Biochemist: The target is a bacterial phosphoribosyl-ATP pyrophosphatase, with this sequence: MTEPLDPLMRLMQTLAERAETRPSGSYTTKLMEGGAAKIGQKVREEAEELIEAALETGDTGRAHFVYEAADLVYHTLVLLAWKGVDLTEVAAELARREGTSGLVEKASRKTNHNSSEK

The starting minibinder is: GYVERLKNRAMSLLDRLLAGDDEGMFELISKARAAAKKYLFYAKQDDKKEAVLYNAEEVKDANKEGDKKRLKEAVREIKKLLN

Structural biologist: All the structures and binding effects here are computed, and none has been measured.

Biochemist: Does the E27K variant enhance binding to the target?

Structural biologist: No, predicted binding is essentially unaltered. Position 27, in the binder's second helix, makes no lasting contact with the target as either glutamate or lysine, which may be why reversing its charge matters so little. The starting design remains our reference, the one to beat.

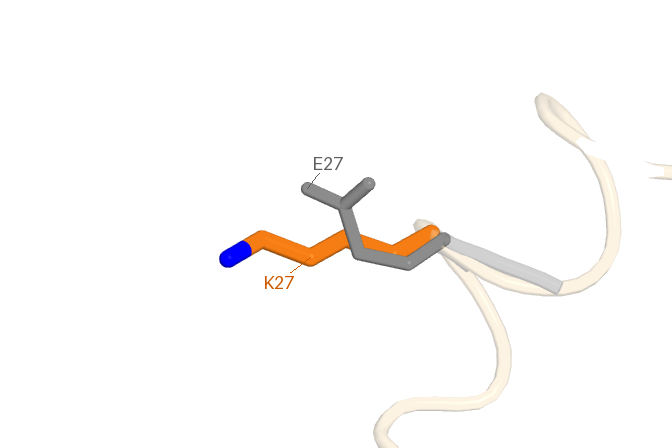
The E27K swap, with the old side chain gray and the new one orange; target residues, blue in close-ups, are too distant to appear here. Only one of the repeated predictions is pictured each time, with dashes for its possible hydrogen bonds; the description keeps to bonds found in a majority of the models.

Biochemist: Does E58R give better affinity than the reference has?

Structural biologist: No, much poorer predicted affinity. Glu58, in the binder's third helix, lies against the target's Lys30 and forms a salt bridge with it. Arginine only grazes that lysine, and the hydrogen bond from binder Ser30 to target Glu45 also disappears. The likely problem is that an attraction has become a repulsion, so Glu58 stays.

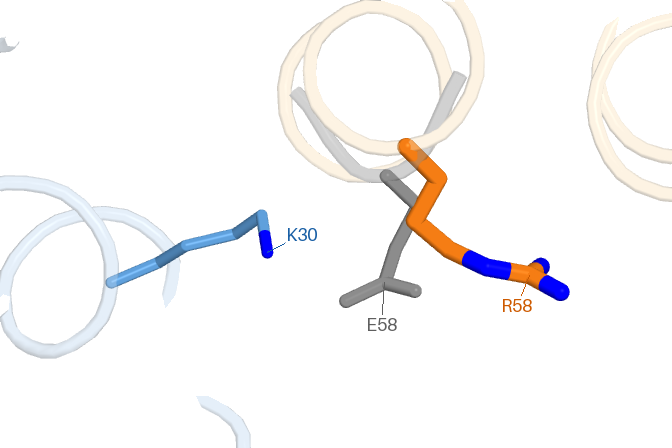
The E58R swap beside target Lys30.

Biochemist: Is binding lost with S30K?

Structural biologist: No, it's predicted to improve. In the binder's second helix, Ser30 hydrogen-bonds to target Glu45. The longer lysine lies along Glu45 and reaches target Glu48 for a salt bridge, which plausibly suits this acidic stretch better. Elsewhere, binder Arg33 gains a hydrogen bond to target Tyr27. Target Glu45 loses its salt bridge with binder Lys60, but is also relieved of the nearby like charge of binder Glu57. This variant becomes the reference.

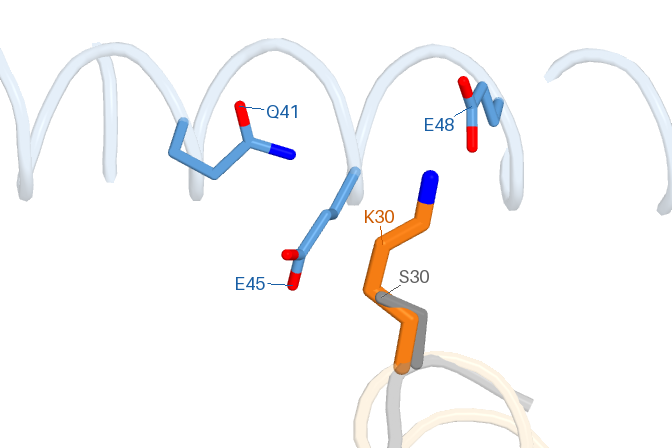
The S30K swap with target Gln41, Glu45 and Glu48.

Biochemist: Should K64D be considered a gain-of-binding variant?

Structural biologist: Yes, it gains binding in the model. Neither residue at position 64, in the binder's third helix, holds a contact with the target, so direct contacts don't explain it. Binder Lys60 does cease to crowd the like charge of target Lys42, so the benefit might be indirect. K64D joins S30K in the reference.

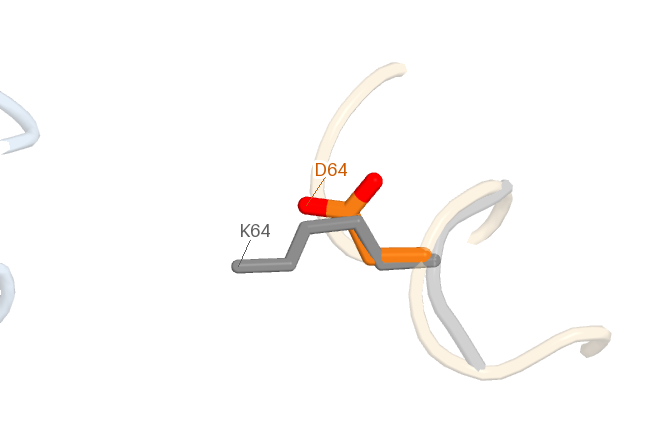
The K64D swap, with no target residue near enough to draw.

Biochemist: Does K60Y+E77K enhance binding?

Structural biologist: Yes, it's predicted to. By now Lys60, in the binder's third helix, only brushes target Gln41 and Lys42. Tyrosine rests against target Lys42 and Glu45 and hydrogen-bonds to the latter, while a close approach of like charges between binder Arg33 and that lysine disappears. Position 77, in the fourth helix, has no stable target contact before or after. An aromatic ring may fill the space at 60 better, but the swaps came together and the credit can't be divided. Both enter the reference.

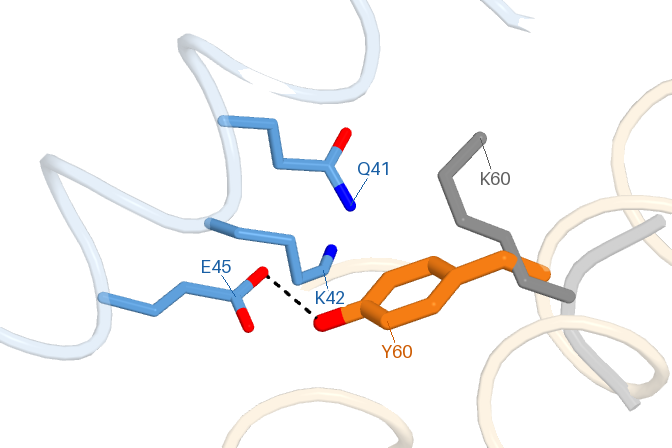
The K60Y swap with target Gln41, Lys42 and Glu45.

Biochemist: Does F41Y+E57Q give better affinity than that new reference?

Structural biologist: No, poorer computed affinity. Phe41, in the binder's second helix, sits against target Ala63, His64 and Tyr67. Tyrosine still leans on the latter two and adds hydrogen bonds to the backbone of Ala63 and His64. In the third helix, binder Glu57 forms salt bridges with target Lys38 and Lys42, which neutral glutamine reduces to a touch on Lys38 and a hydrogen bond to Lys42. Binder Arg33 also loses its bond to target Tyr27. The missing charge could be the cost, though neither swap is isolated, and neither is kept.

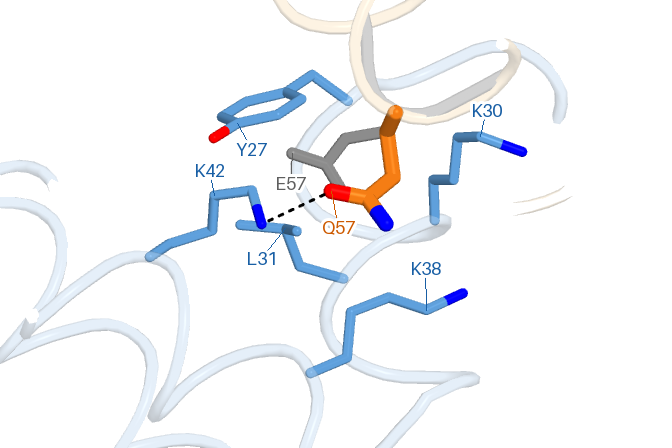
The E57Q swap among target Tyr27, Lys30, Leu31, Lys38 and Lys42.

Biochemist: Is binding lost with F41Y+D46E?

Structural biologist: No, it's preserved in the prediction. Binder Tyr41 again lies against target His64 and Tyr67, bonding to the His64 backbone. In the binder's third helix, Glu46 touches and hydrogen-bonds to target Tyr67 just as aspartate does. Binder Lys37 slips off that ring, but these conservative swaps seem to retain what matters. The reference is unchanged.

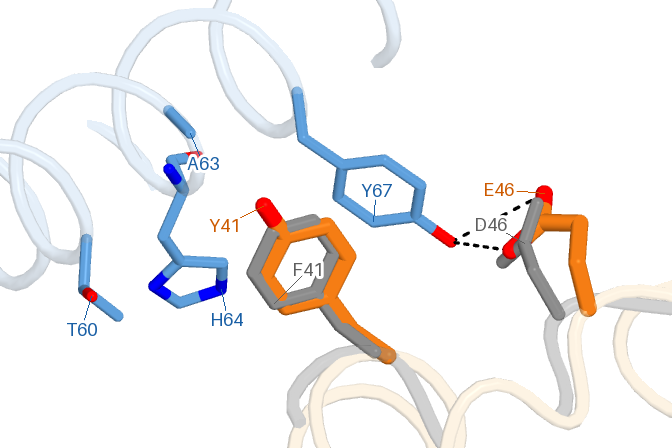
The F41Y+D46E swaps with target Thr60, Ala63, His64 and Tyr67.

Biochemist: Does F41R count as a gain-of-binding variant?

Structural biologist: No, it's expected to lose binding. Arginine keeps contact with target Tyr67 but gives up the phenylalanine's hold on Ala63 and His64. Binder Lys37 and Asp46 lose their contacts with Tyr67 too. I'd infer that this patch prefers an aromatic ring to a flexible, charged chain, which fits tyrosine being tolerated alongside D46E. Phe41 stays.

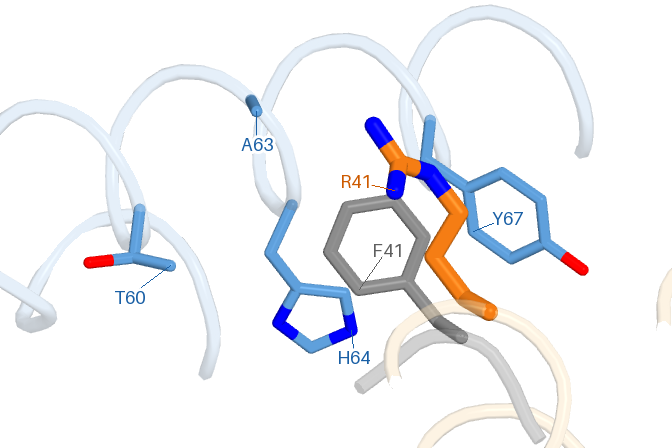
The F41R swap with target Thr60, Ala63, His64 and Tyr67.

Biochemist: Does the Y60W variant strengthen binding?

Structural biologist: No, modelled binding is about the same. Tryptophan trades the tyrosine's contacts with target Lys42 and Glu45 for a place against Gln41. Binder Phe26 loses touch with that glutamine, and binder Lys30 loses its salt bridge to target Glu48. So the tyrosine's hydrogen bond looks dispensable, at least when another large ring finds a surface nearby. The reference keeps Tyr60.

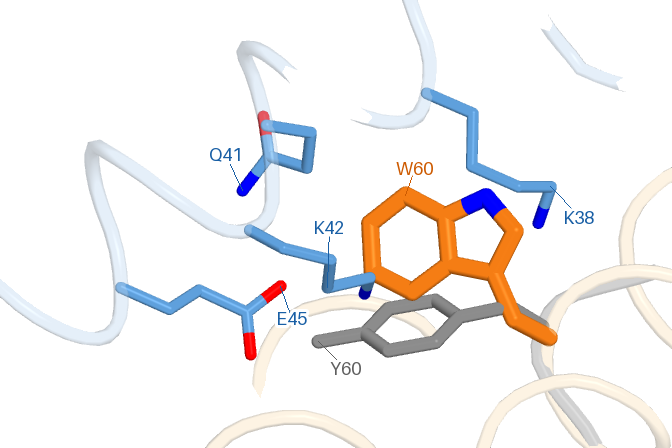
The Y60W swap with target Lys38, Gln41, Lys42 and Glu45.

Biochemist: Does K37H+E58D improve on the reference's affinity?

Structural biologist: No, predicted affinity is poorer. Lys37, in the binder's second helix, forms salt bridges with target Glu46, Glu49, Glu68 and Asp71. Histidine, shorter and mostly uncharged, offers hydrogen bonds to target Glu49, Tyr67 and Asp71 in their place. Binder Asp58 preserves the glutamate's salt bridge with target Lys30. Taking a positive charge out of that acidic cluster is a plausible cause, but the pairing leaves it unproven. Both swaps are dropped.

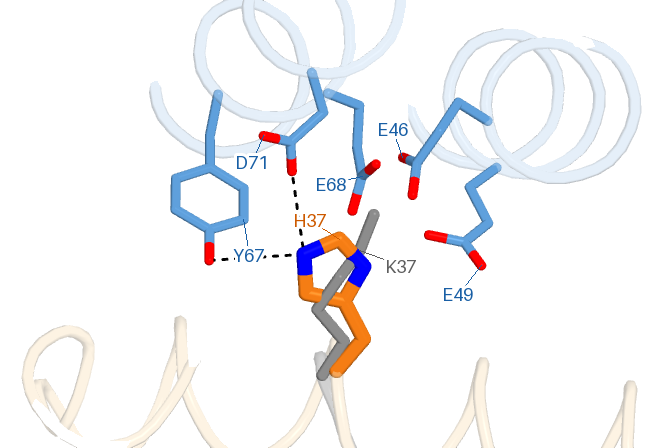
The K37H swap among target Glu46, Glu49, Tyr67, Glu68 and Asp71.

Biochemist: Is binding lost with R33H?

Structural biologist: Yes, computed binding declines. From the binder's second helix, Arg33 pairs with target Glu45, Glu46 and Glu49, hydrogen-bonds to Tyr27 and rests on Lys42. Histidine manages only a hydrogen bond to target Lys42. It probably lacks both the reach and the charge to engage those glutamates, so Arg33 is retained.

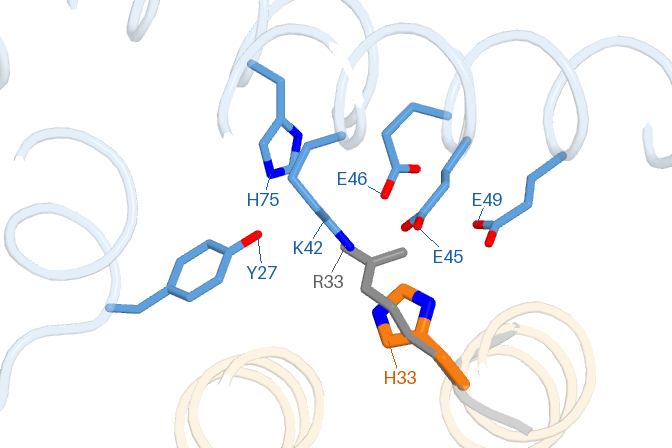
The R33H swap with target Tyr27, Lys42, Glu45, Glu46, Glu49 and His75.

Biochemist: Should L53W be considered a gain-of-binding variant?

Structural biologist: No, it's predicted to be neutral. Leu53, in the binder's third helix, touches target Tyr27, and tryptophan extends that contact to Asp71, Tyr74 and His75. However, the hydrogen bonds from binder Arg33 to target Tyr27 and from binder Asp46 to target Tyr67 are lost. The gains and losses may cancel, and the reference keeps leucine.

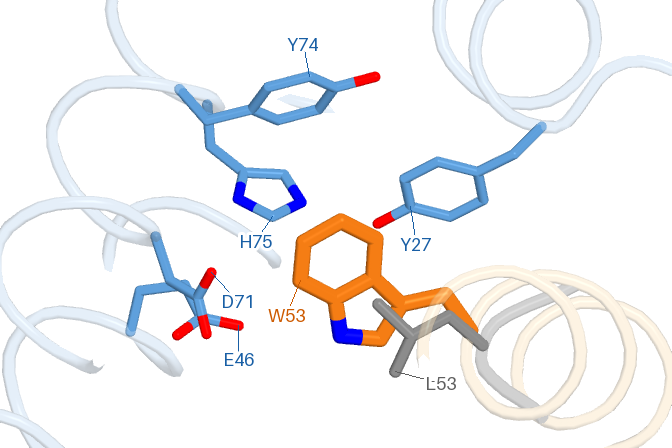
The L53W swap with target Tyr27, Glu46, Asp71, Tyr74 and His75.

Biochemist: Does the F26E variant enhance binding?

Structural biologist: No, expected binding hardly changes. Phe26, in the binder's second helix, leans on target Gln41, whereas glutamate finds no lasting partner. That suggests the ring's contact contributes little. The swap isn't carried forward.

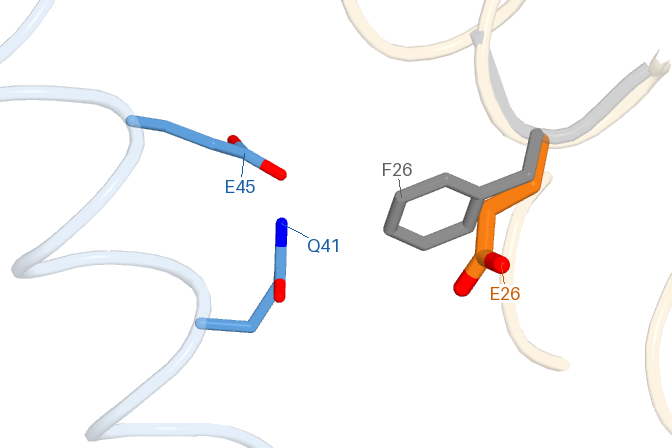
The F26E swap near target Gln41 and Glu45.

Biochemist: Does K49V give better affinity than the reference has?

Structural biologist: No, poorer affinity in the model. Lys49, in the binder's third helix, lies along target Tyr67, hydrogen-bonds to it and forms a salt bridge with Asp71. Valine scarcely reaches the tyrosine. Binder Lys37 also comes off that ring, while binder Asp46 and Arg33 lose their hydrogen bonds to target Tyr67 and Tyr27, respectively. The lysine seems to support a wider polar network, and it stays.

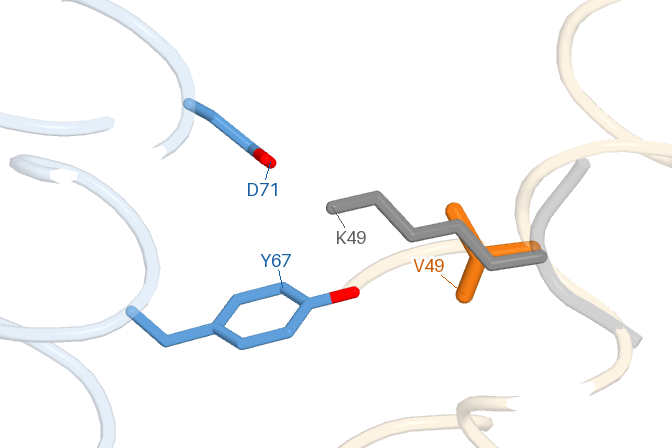
The K49V swap beside target Tyr67 and Asp71.

Biochemist: Is binding lost with K49F?

Structural biologist: Yes, predicted binding falls sharply. Phenylalanine does reach target Tyr67, but it can supply neither the hydrogen bond nor the salt bridge to Asp71, and the same neighbouring contacts vanish as with valine. Together, these variants suggest that greasy bulk can't replace the lysine's charged tip. The reference stands.

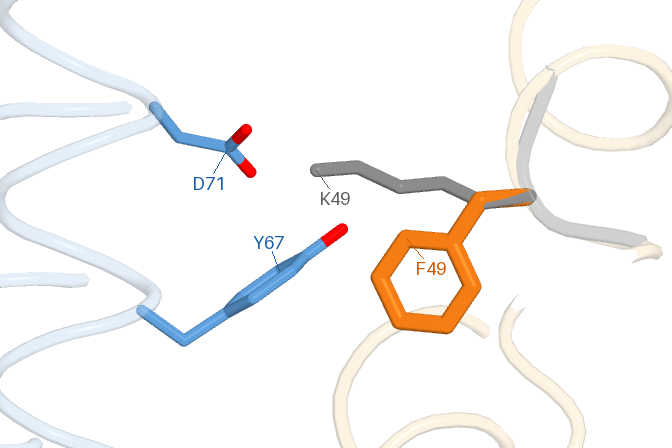
The K49F swap beside target Tyr67 and Asp71.

Biochemist: Would you call E57H+Y60S a gain-of-binding variant?

Structural biologist: No, it shows a large loss of computed binding. Binder His57 still touches target Lys30 and Leu31, but lacks the glutamate's contact with Tyr27 and its salt bridges to Lys38 and Lys42. Binder Ser60 exchanges the tyrosine's hold on target Lys42 and Glu45 for a hydrogen bond to Lys38. A new salt bridge from binder Asp64 to target Lys38 apparently can't compensate. Losing the charge and losing the ring may both matter, but their shares are unknown. Neither swap is adopted.

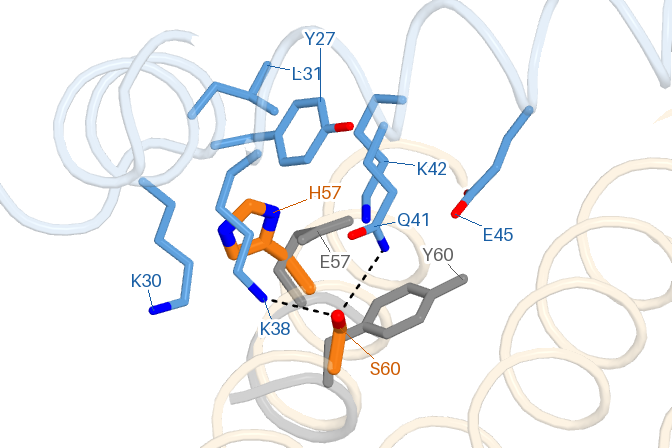
The E57H+Y60S swaps with target Tyr27, Lys30, Leu31, Lys38, Gln41, Lys42 and Glu45.

Biochemist: Which design comes out best overall?

Structural biologist: The one carrying S30K+K60Y+K64D+E77K. It's predicted to bind far better than the starting design, and its interface is modelled with confidence. Its sequence is: GYVERLKNRAMSLLDRLLAGDDEGMFELIKKARAAAKKYLFYAKQDDKKEAVLYNAEEVYDANDEGDKKRLKEAVRKIKKLLN

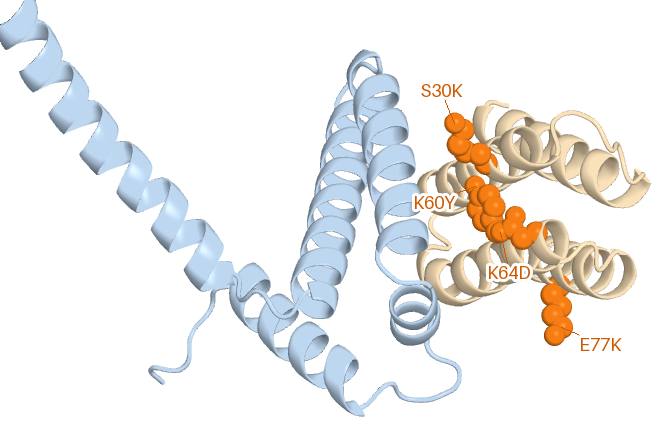
The final complex, with the target pale blue, the binder pale orange and the side chains changed by S30K+K60Y+K64D+E77K as orange spheres.

Biochemist: So what does this target want from a binder?

Structural biologist: The predictions favor matching its charges patch by patch, using the binder's second and third helices. Long, positive side chains at binder positions 33, 37 and 49 serve the acidic surface formed by target Glu45, Glu46, Glu49, Glu68 and Asp71, and lysine at binder position 30 extends that coverage to target Glu48. Opposite the target's Lys30, Lys38 and Lys42, they favor acidic residues at binder positions 57 and 58. Aspartate at binder position 64 is favored too, for less obvious reasons.

Aromatic rings appear to suit binder position 41, against target His64 and Tyr67, and binder position 60, where tyrosine and tryptophan fare alike. The swaps at binder positions 26, 27 and 53 make little predicted difference, even when they add contact surface. On the binder, the predictions argue against a positive charge at 58, hydrophobic replacements at 49, histidine at 33 and arginine at 41. Removing the charge at 37 or 57 also looks risky, though that evidence comes only from paired swaps.